# Designing a nanobody against an AsnC family protein

How can a binder satisfy exposed backbone, hydrophobic side chains and opposite charges within one small site? This AsnC family protein from Saccharopolyspora posed that problem, with a strand edge lying beside a helix that carried acidic, nonpolar and basic residues. All structures and binding effects described here were predicted by computation, and none was measured experimentally.

Target sequence: MGLQALIGVFAAAGTTREALTALLTEQEEIARAWTTAGSADALALIHARDSDHLEQIILRLQRTKAVVHTRTQILLTELVSRG

Starting nanobody: QVQLVESGGGLVQAGGSLRLSCAASGNVSSIRDVGWYRQTPGSQRELVATIRIYADGRAGNTNYVDSVKGRFTISGDNAKNTVYLQMSSLKPEDTAVYYCNLLVFNVATMEYYNYWGQGTQVTVSS

Predicted structure:
Amino acid sequence: MGLQALIGVFAAAGTTREALTALLTEQEEIARAWTTAGSADALALIHARDSDHLEQIILRLQRTKAVVHTRTQILLTELVSRG
Amino acid sequence: QVQLVESGGGLVQAGGSLRLSCAASGNVSSIRDVGWYRQTPGSQRELVATIRIYADGRAGNTNYVDSVKGRFTISGDNAKNTVYLQMSSLKPEDTAVYYCNLLVFNVATMEYYNYWGQGTQVTVSS
């Protein structure tokens, strides 16, 4: 029960990796997060109870000075799961 | 590209009133949240009030930080692409730089974009 989503986070110019890590670490709903090559500055895997909770998480991120843009993709059926 | 211009700040006596304006350049036809934040030196920006504006320009839900409830009112004027913060019963602790924030939603792509204004000083003297 609930939603899984990937949030791509695009940081403001001059945001350090340390600052971005601290911001993401504060979000309880983030299970894992990575820096990525070529697009978003970070990609975060989140668990939300429902769409309202997902919106709350996105808004919390977006209302910080460090975040200028996010892109979210809700994950539906898991097709493959391996260890 | 969206630009925000705040206006309406200044010096006012305690108990007085000010109205801040936040005008957005161009037409924004997406669902968006417009907010006012404030910041004193050495502190993080604090959310003061937000208002949701729907794609057709209708105003939706508003939210306020507890310390301003009953004293501040956020409202929109769709014709002017402008959001206002009416501040009444001002206290010295309301002294801060006030920033307008526009958060635009593209629901089809699940993309959110932030825009910030330059800030306007509000000073409340005792």

Residues are numbered sequentially along each chain, without an antibody numbering scheme. In the starting model, the nanobody's third binding loop, CDR3, paired its backbone with the target strand at Val68, Thr70 and Thr72. CDR1 and CDR2 formed salt bridges to Arg63 and Glu55, respectively, on the target helix. Each step mutated the best design so far and was compared with it.

## 1. T109A

The binder's Thr109, in CDR3, only grazed target Arg71 and Thr72. Alanine ranked worse and was dropped. No reliable binding geometry emerged, and such marginal contacts did not explain the loss.

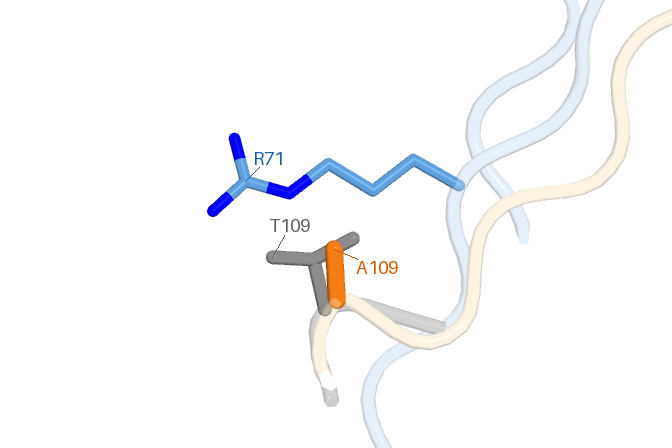
T109A near target Arg71, with the old side chain gray, the new one orange and the target blue. The close-ups each come from a single predicted structure, whose polar contacts are dashed; some don't hold up in repeat predictions, and the text doesn't count them.

## 2. D33L/L103Y/Y112D

Asp33 in CDR1 formed the salt bridge to target Arg63. In CDR3, Leu103 lay against target Leu59 and Gln62, while Tyr112 touched target Ile58 and Gln62 and paired with the Thr70 backbone.

The combination scored below the start and could not be placed with confidence. A lost charge pair, crowding or a carboxylate beside nonpolar surface could each have been responsible.

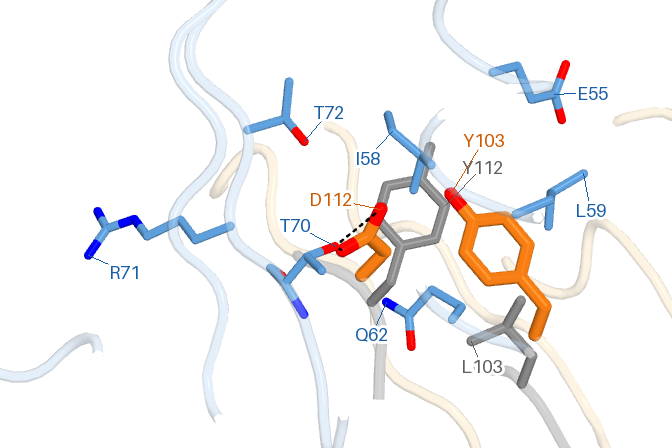
Y112D and L103Y among target Glu55, Ile58, Leu59, Gln62 and Thr70.

## 3. F105Y/E111N/Y113F

Within CDR3, Phe105 had no consistent partner. Glu111 and Tyr113 both touched and hydrogen-bonded to target His69, and Glu111 also formed a salt bridge with target Arg71.

Together these mutations were expected to hurt, and the new contacts were uncertain. Neutral asparagine could not have kept the salt bridge, but its effect was not isolated.

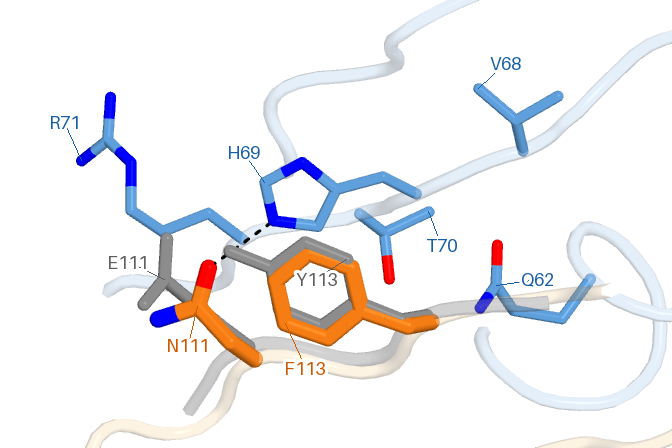
E111N and Y113F beside target His69 and Arg71.

## 4. Y112W

The binder's Tyr112 spanned both parts of the site, meeting the target helix at Ile58 and Gln62 and the strand backbone at Thr70. Tryptophan was predicted to destabilize the complex. No dependable pose resulted, perhaps because the larger ring did not fit between helix and strand.

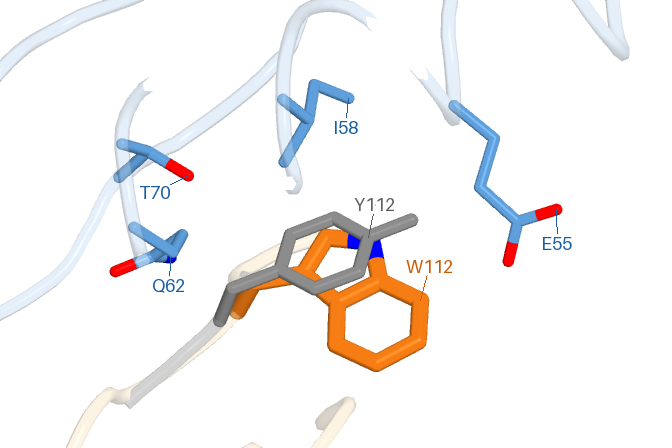
Y112W with target Glu55, Ile58, Gln62 and Thr70.

## 5. L103A

Leu103 of CDR3 rested on target Leu59 and Gln62. With alanine, the modelled interface deteriorated and the binder's placement became uncertain. A lone methyl group probably covered too little of the helix.

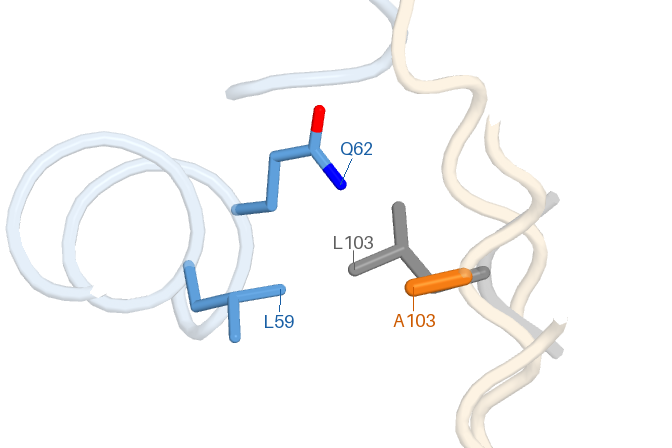
L103A opposite target Leu59 and Gln62.

## 6. Y113L

The binder's Tyr113 offered target His69 both packing and a hydrogen bond. Leucine scored below tyrosine and gave no trustworthy pose. Either the flat ring or its hydroxyl might have been missed, since both were removed at once.

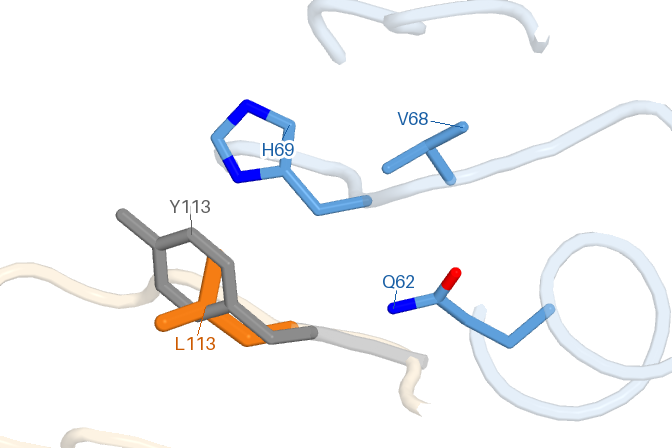
Y113L near target Gln62, Val68 and His69.

## 7. R52D

In CDR2, Arg52 formed a salt bridge with target Glu55. The charge reversal ranked worse. Although the new geometry was unresolved, aspartate would plausibly have been repelled by the glutamate that attracted arginine.

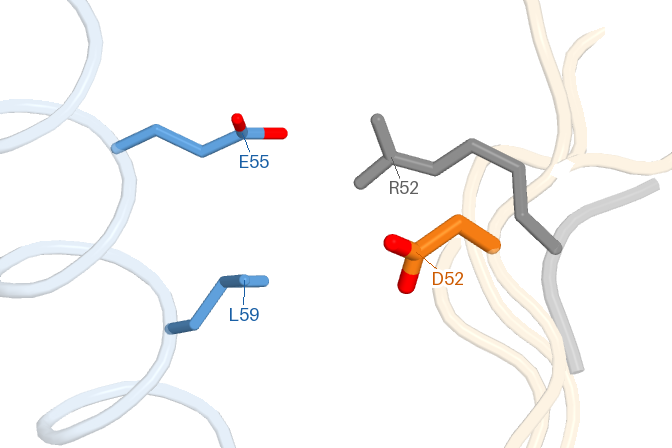
R52D laid onto the earlier design's pose, near target Glu55 and Leu59.

## 8. Y113F

This mutation removed only the hydroxyl from the binder's Tyr113, which touched and hydrogen-bonded to target His69. The variant ranked about level with the start and was not adopted.

Phe113 kept the packing without the hydrogen bond, and neighbouring Tyr112 gained a backbone hydrogen bond to target Gln62. Set beside the leucine result, this suggested that the ring mattered more than the hydroxyl in this pose.

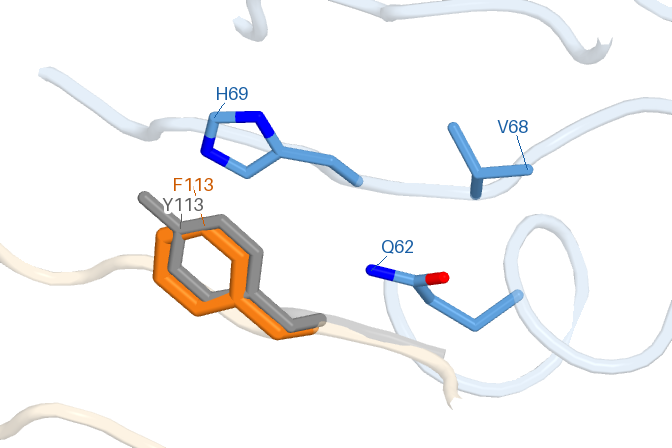
Y113F beside target Gln62, Val68 and His69.

## 9. M110V/Y113G/N114F

Along CDR3, Met110 paired with the backbone of target Thr72, Tyr113 lay on target His69, and Asn114 hydrogen-bonded to the target backbone at Gln62, Val67 and Val68. The triple mutant scored about the same, so the start remained the best design so far.

The binder shifted, however. Val110 now paired with target Ile74, Phe114 met target Leu59 and Gln62, and Gly113 only brushed the strand. Arg32 of CDR1 also gained a salt bridge to target Glu55. These new contacts may have offset the missing ring at 113.

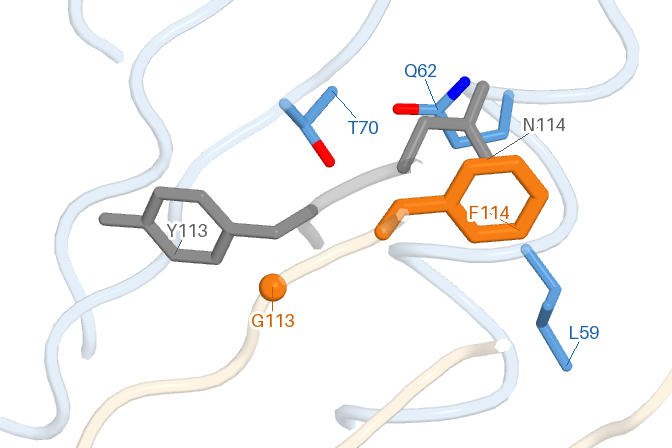
N114F and Y113G near target Leu59, Gln62 and Thr70, with the old binder laid onto the new pose.

## 10. L103N

The binder's Leu103 presented a nonpolar surface to target Leu59 and Gln62. Asparagine was expected to hurt, and it yielded no clear pose. As the two side chains are similar in size, the likely cost was burying a polar amide.

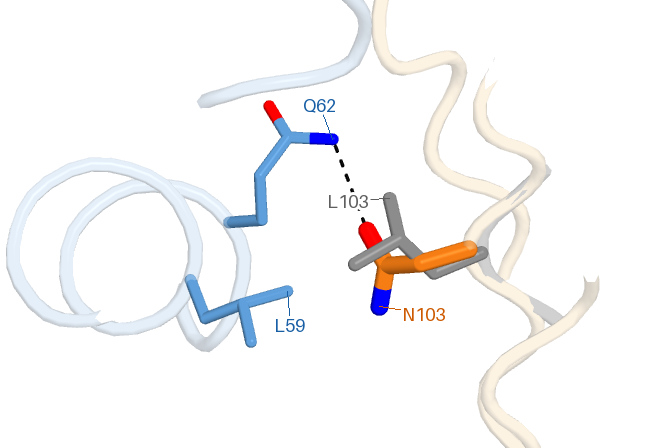
L103N facing target Leu59 and Gln62.

## 11. D33E

Asp33 in CDR1 met the target only through its salt bridge to Arg63. The modelled interface improved with glutamate, and this became the best design so far.

Glu33 kept the bridge and reached target Leu59. Elsewhere, the binder's Arg32 and Arg52 gained salt bridges to the target's Glu55 and Asp52, respectively, while CDR3 lost some contact with target Gln62 and His69. The extra methylene may have helped the binder settle against the helix.

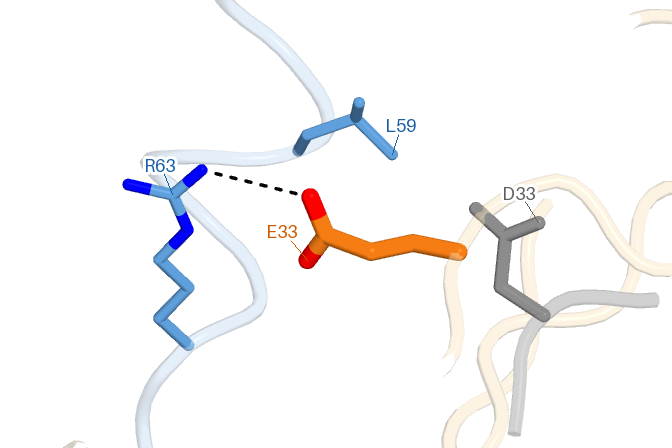
D33E with target Leu59 and Arg63.

## 12. N114L

In the D33E design, the binder's Asn114 hydrogen-bonded to the target backbone at Gln62 and Val67, and its own backbone paired with target Val68. Leucine ranked worse and was discarded.

Leu114 moved onto target Leu59 and Gln62, and Met110 slid from target Thr72 to Ile74. The shift resembled that in step 9, suggesting that the amide held the strands in their original alignment.

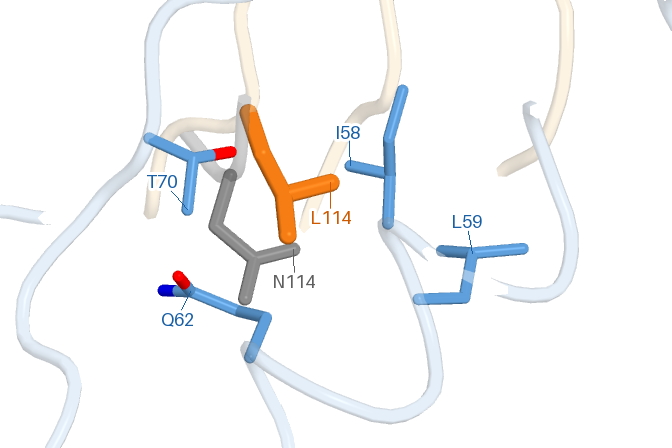
N114L near target Ile58, Leu59, Gln62 and Thr70, with the old binder superposed on the new pose.

## 13. R32S

Arg32 of CDR1 now lay against target Glu55 in a salt bridge. Serine scored far below it, leaving no credible pose. A short, neutral side chain presumably supplied neither the reach nor the charge for this acidic patch.

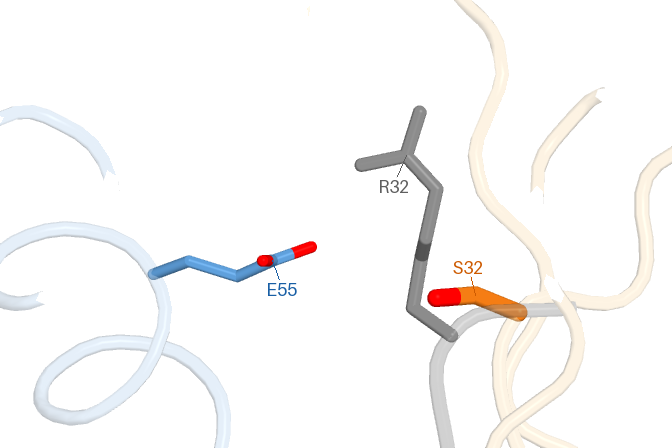
R32S opposite target Glu55.

## 14. L103V

The binder's Leu103 still touched target Leu59 and Gln62. Valine ranked far better and was carried forward with D33E.

Val103 kept the same partners, while the binder's Glu111 lost its salt bridge to target Arg71, so the contacts alone did not explain the gain. Compact, β-branched valine may have fitted more easily while retaining nonpolar bulk that alanine and asparagine lacked.

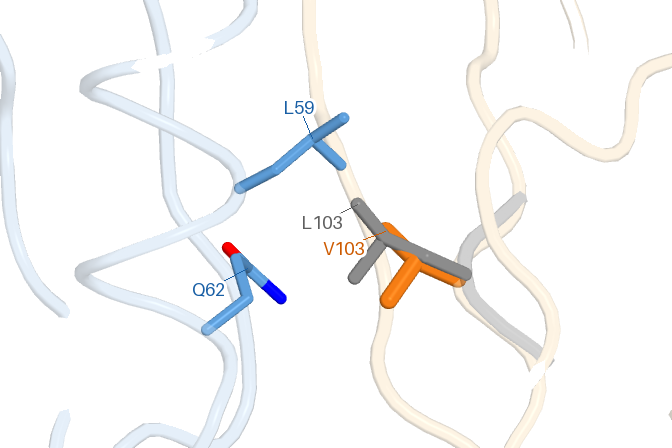
L103V against target Leu59 and Gln62.

## 15. A108G

Ala108 in CDR3 had no lasting contact with the target. Glycine left the ranking essentially unchanged and was not kept at this step. It found no partner either, consistent with a position outside the interface.

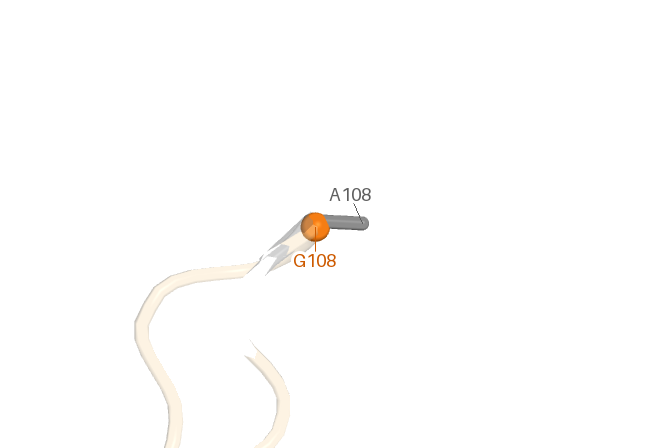
A108G, with no target residue close enough to draw.

## 16. E33N/V107S/A108G

The binder's Glu33 touched target Leu59 and bridged to target Arg63, whereas Val107 and Ala108 in CDR3 had no steady partners. The set was predicted to stabilize the complex and became the best design so far.

Asn33 stayed on target Leu59 without the salt bridge, and Ser107 and Gly108 remained unengaged. The bridge therefore appeared dispensable, but no new contact explained the gain, and no single mutation could be credited.

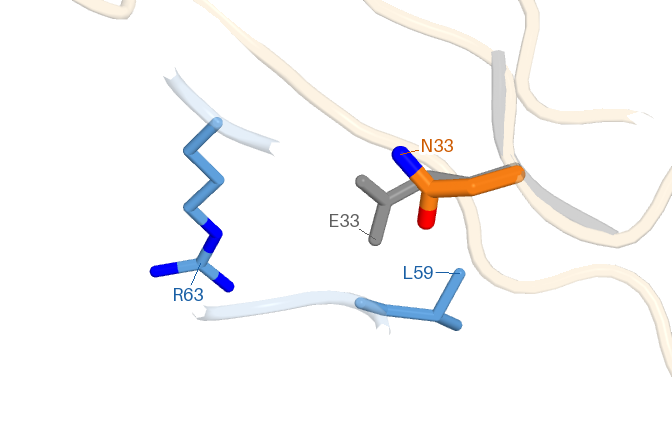
E33N beside target Leu59 and Arg63.

## 17. R52N/I53H/M110V

In CDR2, Arg52 bridged to the target's Asp52 and Glu55, and Ile53 skimmed that same glutamate. Met110 of CDR3 paired with target Thr72. The modelled interface deteriorated sharply, and the set was rejected.

Val110 preserved the pairing and His53 stayed peripheral, but Asn52 only grazed target Leu59. The lost salt bridges were the likeliest cause, although the mutations were not separated.

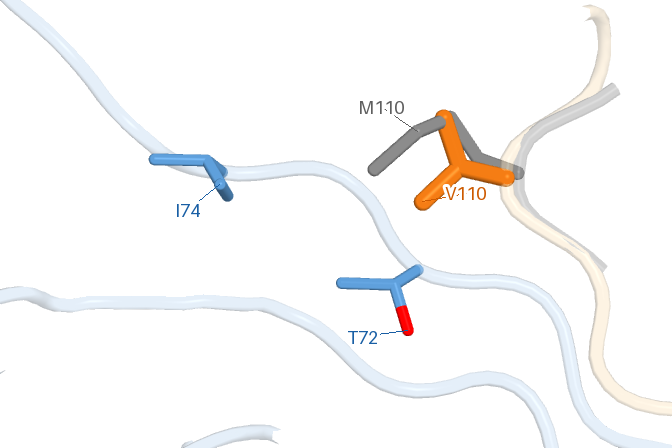
M110V near target Thr72 and Ile74.

## 18. E111W

The binder's Glu111 hydrogen-bonded to target His69 and lay against both it and Arg71. Tryptophan ranked far worse. It touched the same residues without the hydrogen bond, and adjacent Met110 lost its packing and backbone pairing with target Thr72. The bulky ring probably pried the strands apart there.

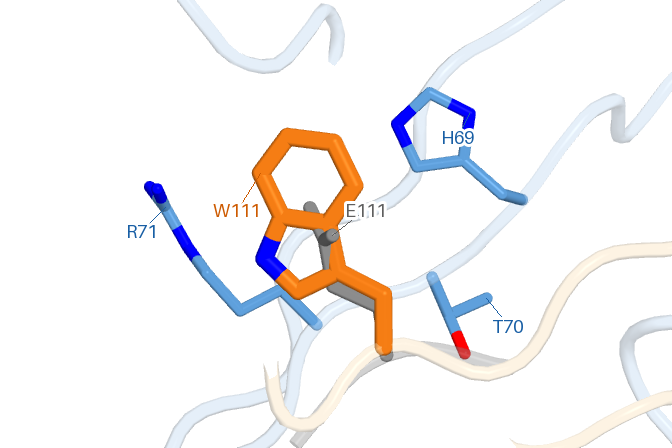
E111W with target His69, Thr70 and Arg71.

## 19. T50V/Y54G/N114H

In CDR2, Thr50 had no regular partner and Tyr54 scarcely reached target Asp52. Asn114 of CDR3 hydrogen-bonded to the target backbone at Gln62, Thr64, Val67 and Val68. This variant scored far below the best design so far.

Val50 and Gly54 made no stable contacts. His114 lost the bonds to target Thr64 and Val68, and the binder's Leu47, Val103 and Trp116 each lost packing nearby. Histidine may have fitted the helix end poorly, though the CDR2 mutations could also have contributed.

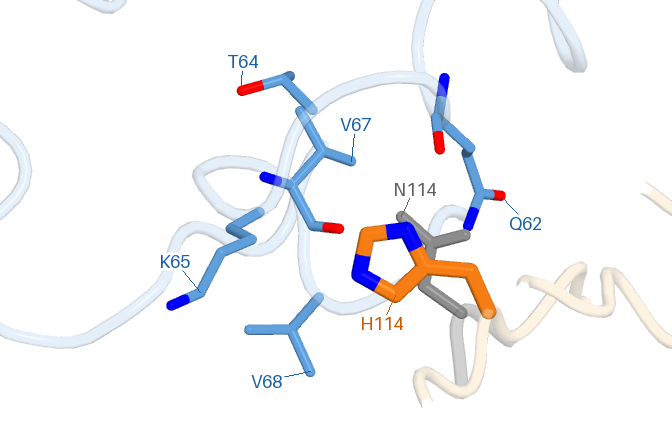
N114H among target Gln62, Thr64, Lys65, Val67 and Val68.

## What the target asked of a binder

The best design overall came from step 16. It carried D33N/L103V/V107S/A108G, ranked far better than the start and had a confidently predicted interface.

Final nanobody: QVQLVESGGGLVQAGGSLRLSCAASGNVSSIRNVGWYRQTPGSQRELVATIRIYADGRAGNTNYVDSVKGRFTISGDNAKNTVYLQMSSLKPEDTAVYYCNLVVFNSGTMEYYNYWGQGTQVTVSS

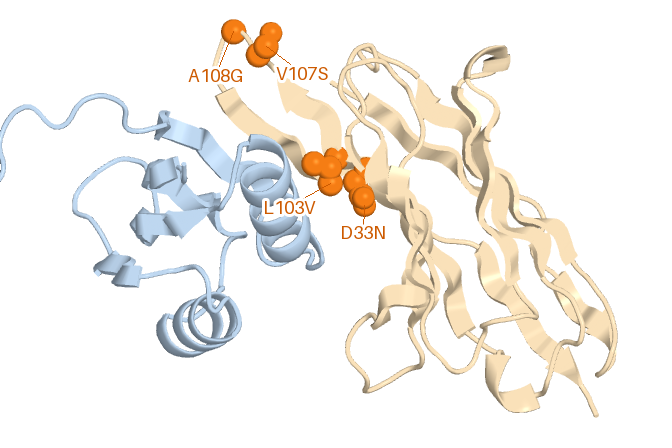
The final complex, with the target pale blue, the binder pale orange and side chains that differ from the start as orange spheres.

Along the target strand, the predictions favored backbone pairing through binder positions 110, 112 and 114. The preferred side chains were glutamate at 111 and an aromatic ring at 113 beside target His69, tyrosine at 112 against target Ile58, and asparagine at 114 to bond with the backbone around the helix end.

On the helix, they favored binder arginines at 32 and 52 facing the acidic patch of target Asp52 and Glu55. Target Leu59 was best covered by valine at binder position 103 and a polar residue at 33, which did not need a charge.

The predictions argued against removing either arginine, putting tryptophan at 111 or 112, using leucine at 113 or 114, or making 103 tiny or polar. They also favored keeping the binder's Thr109, despite its faint contact with the target.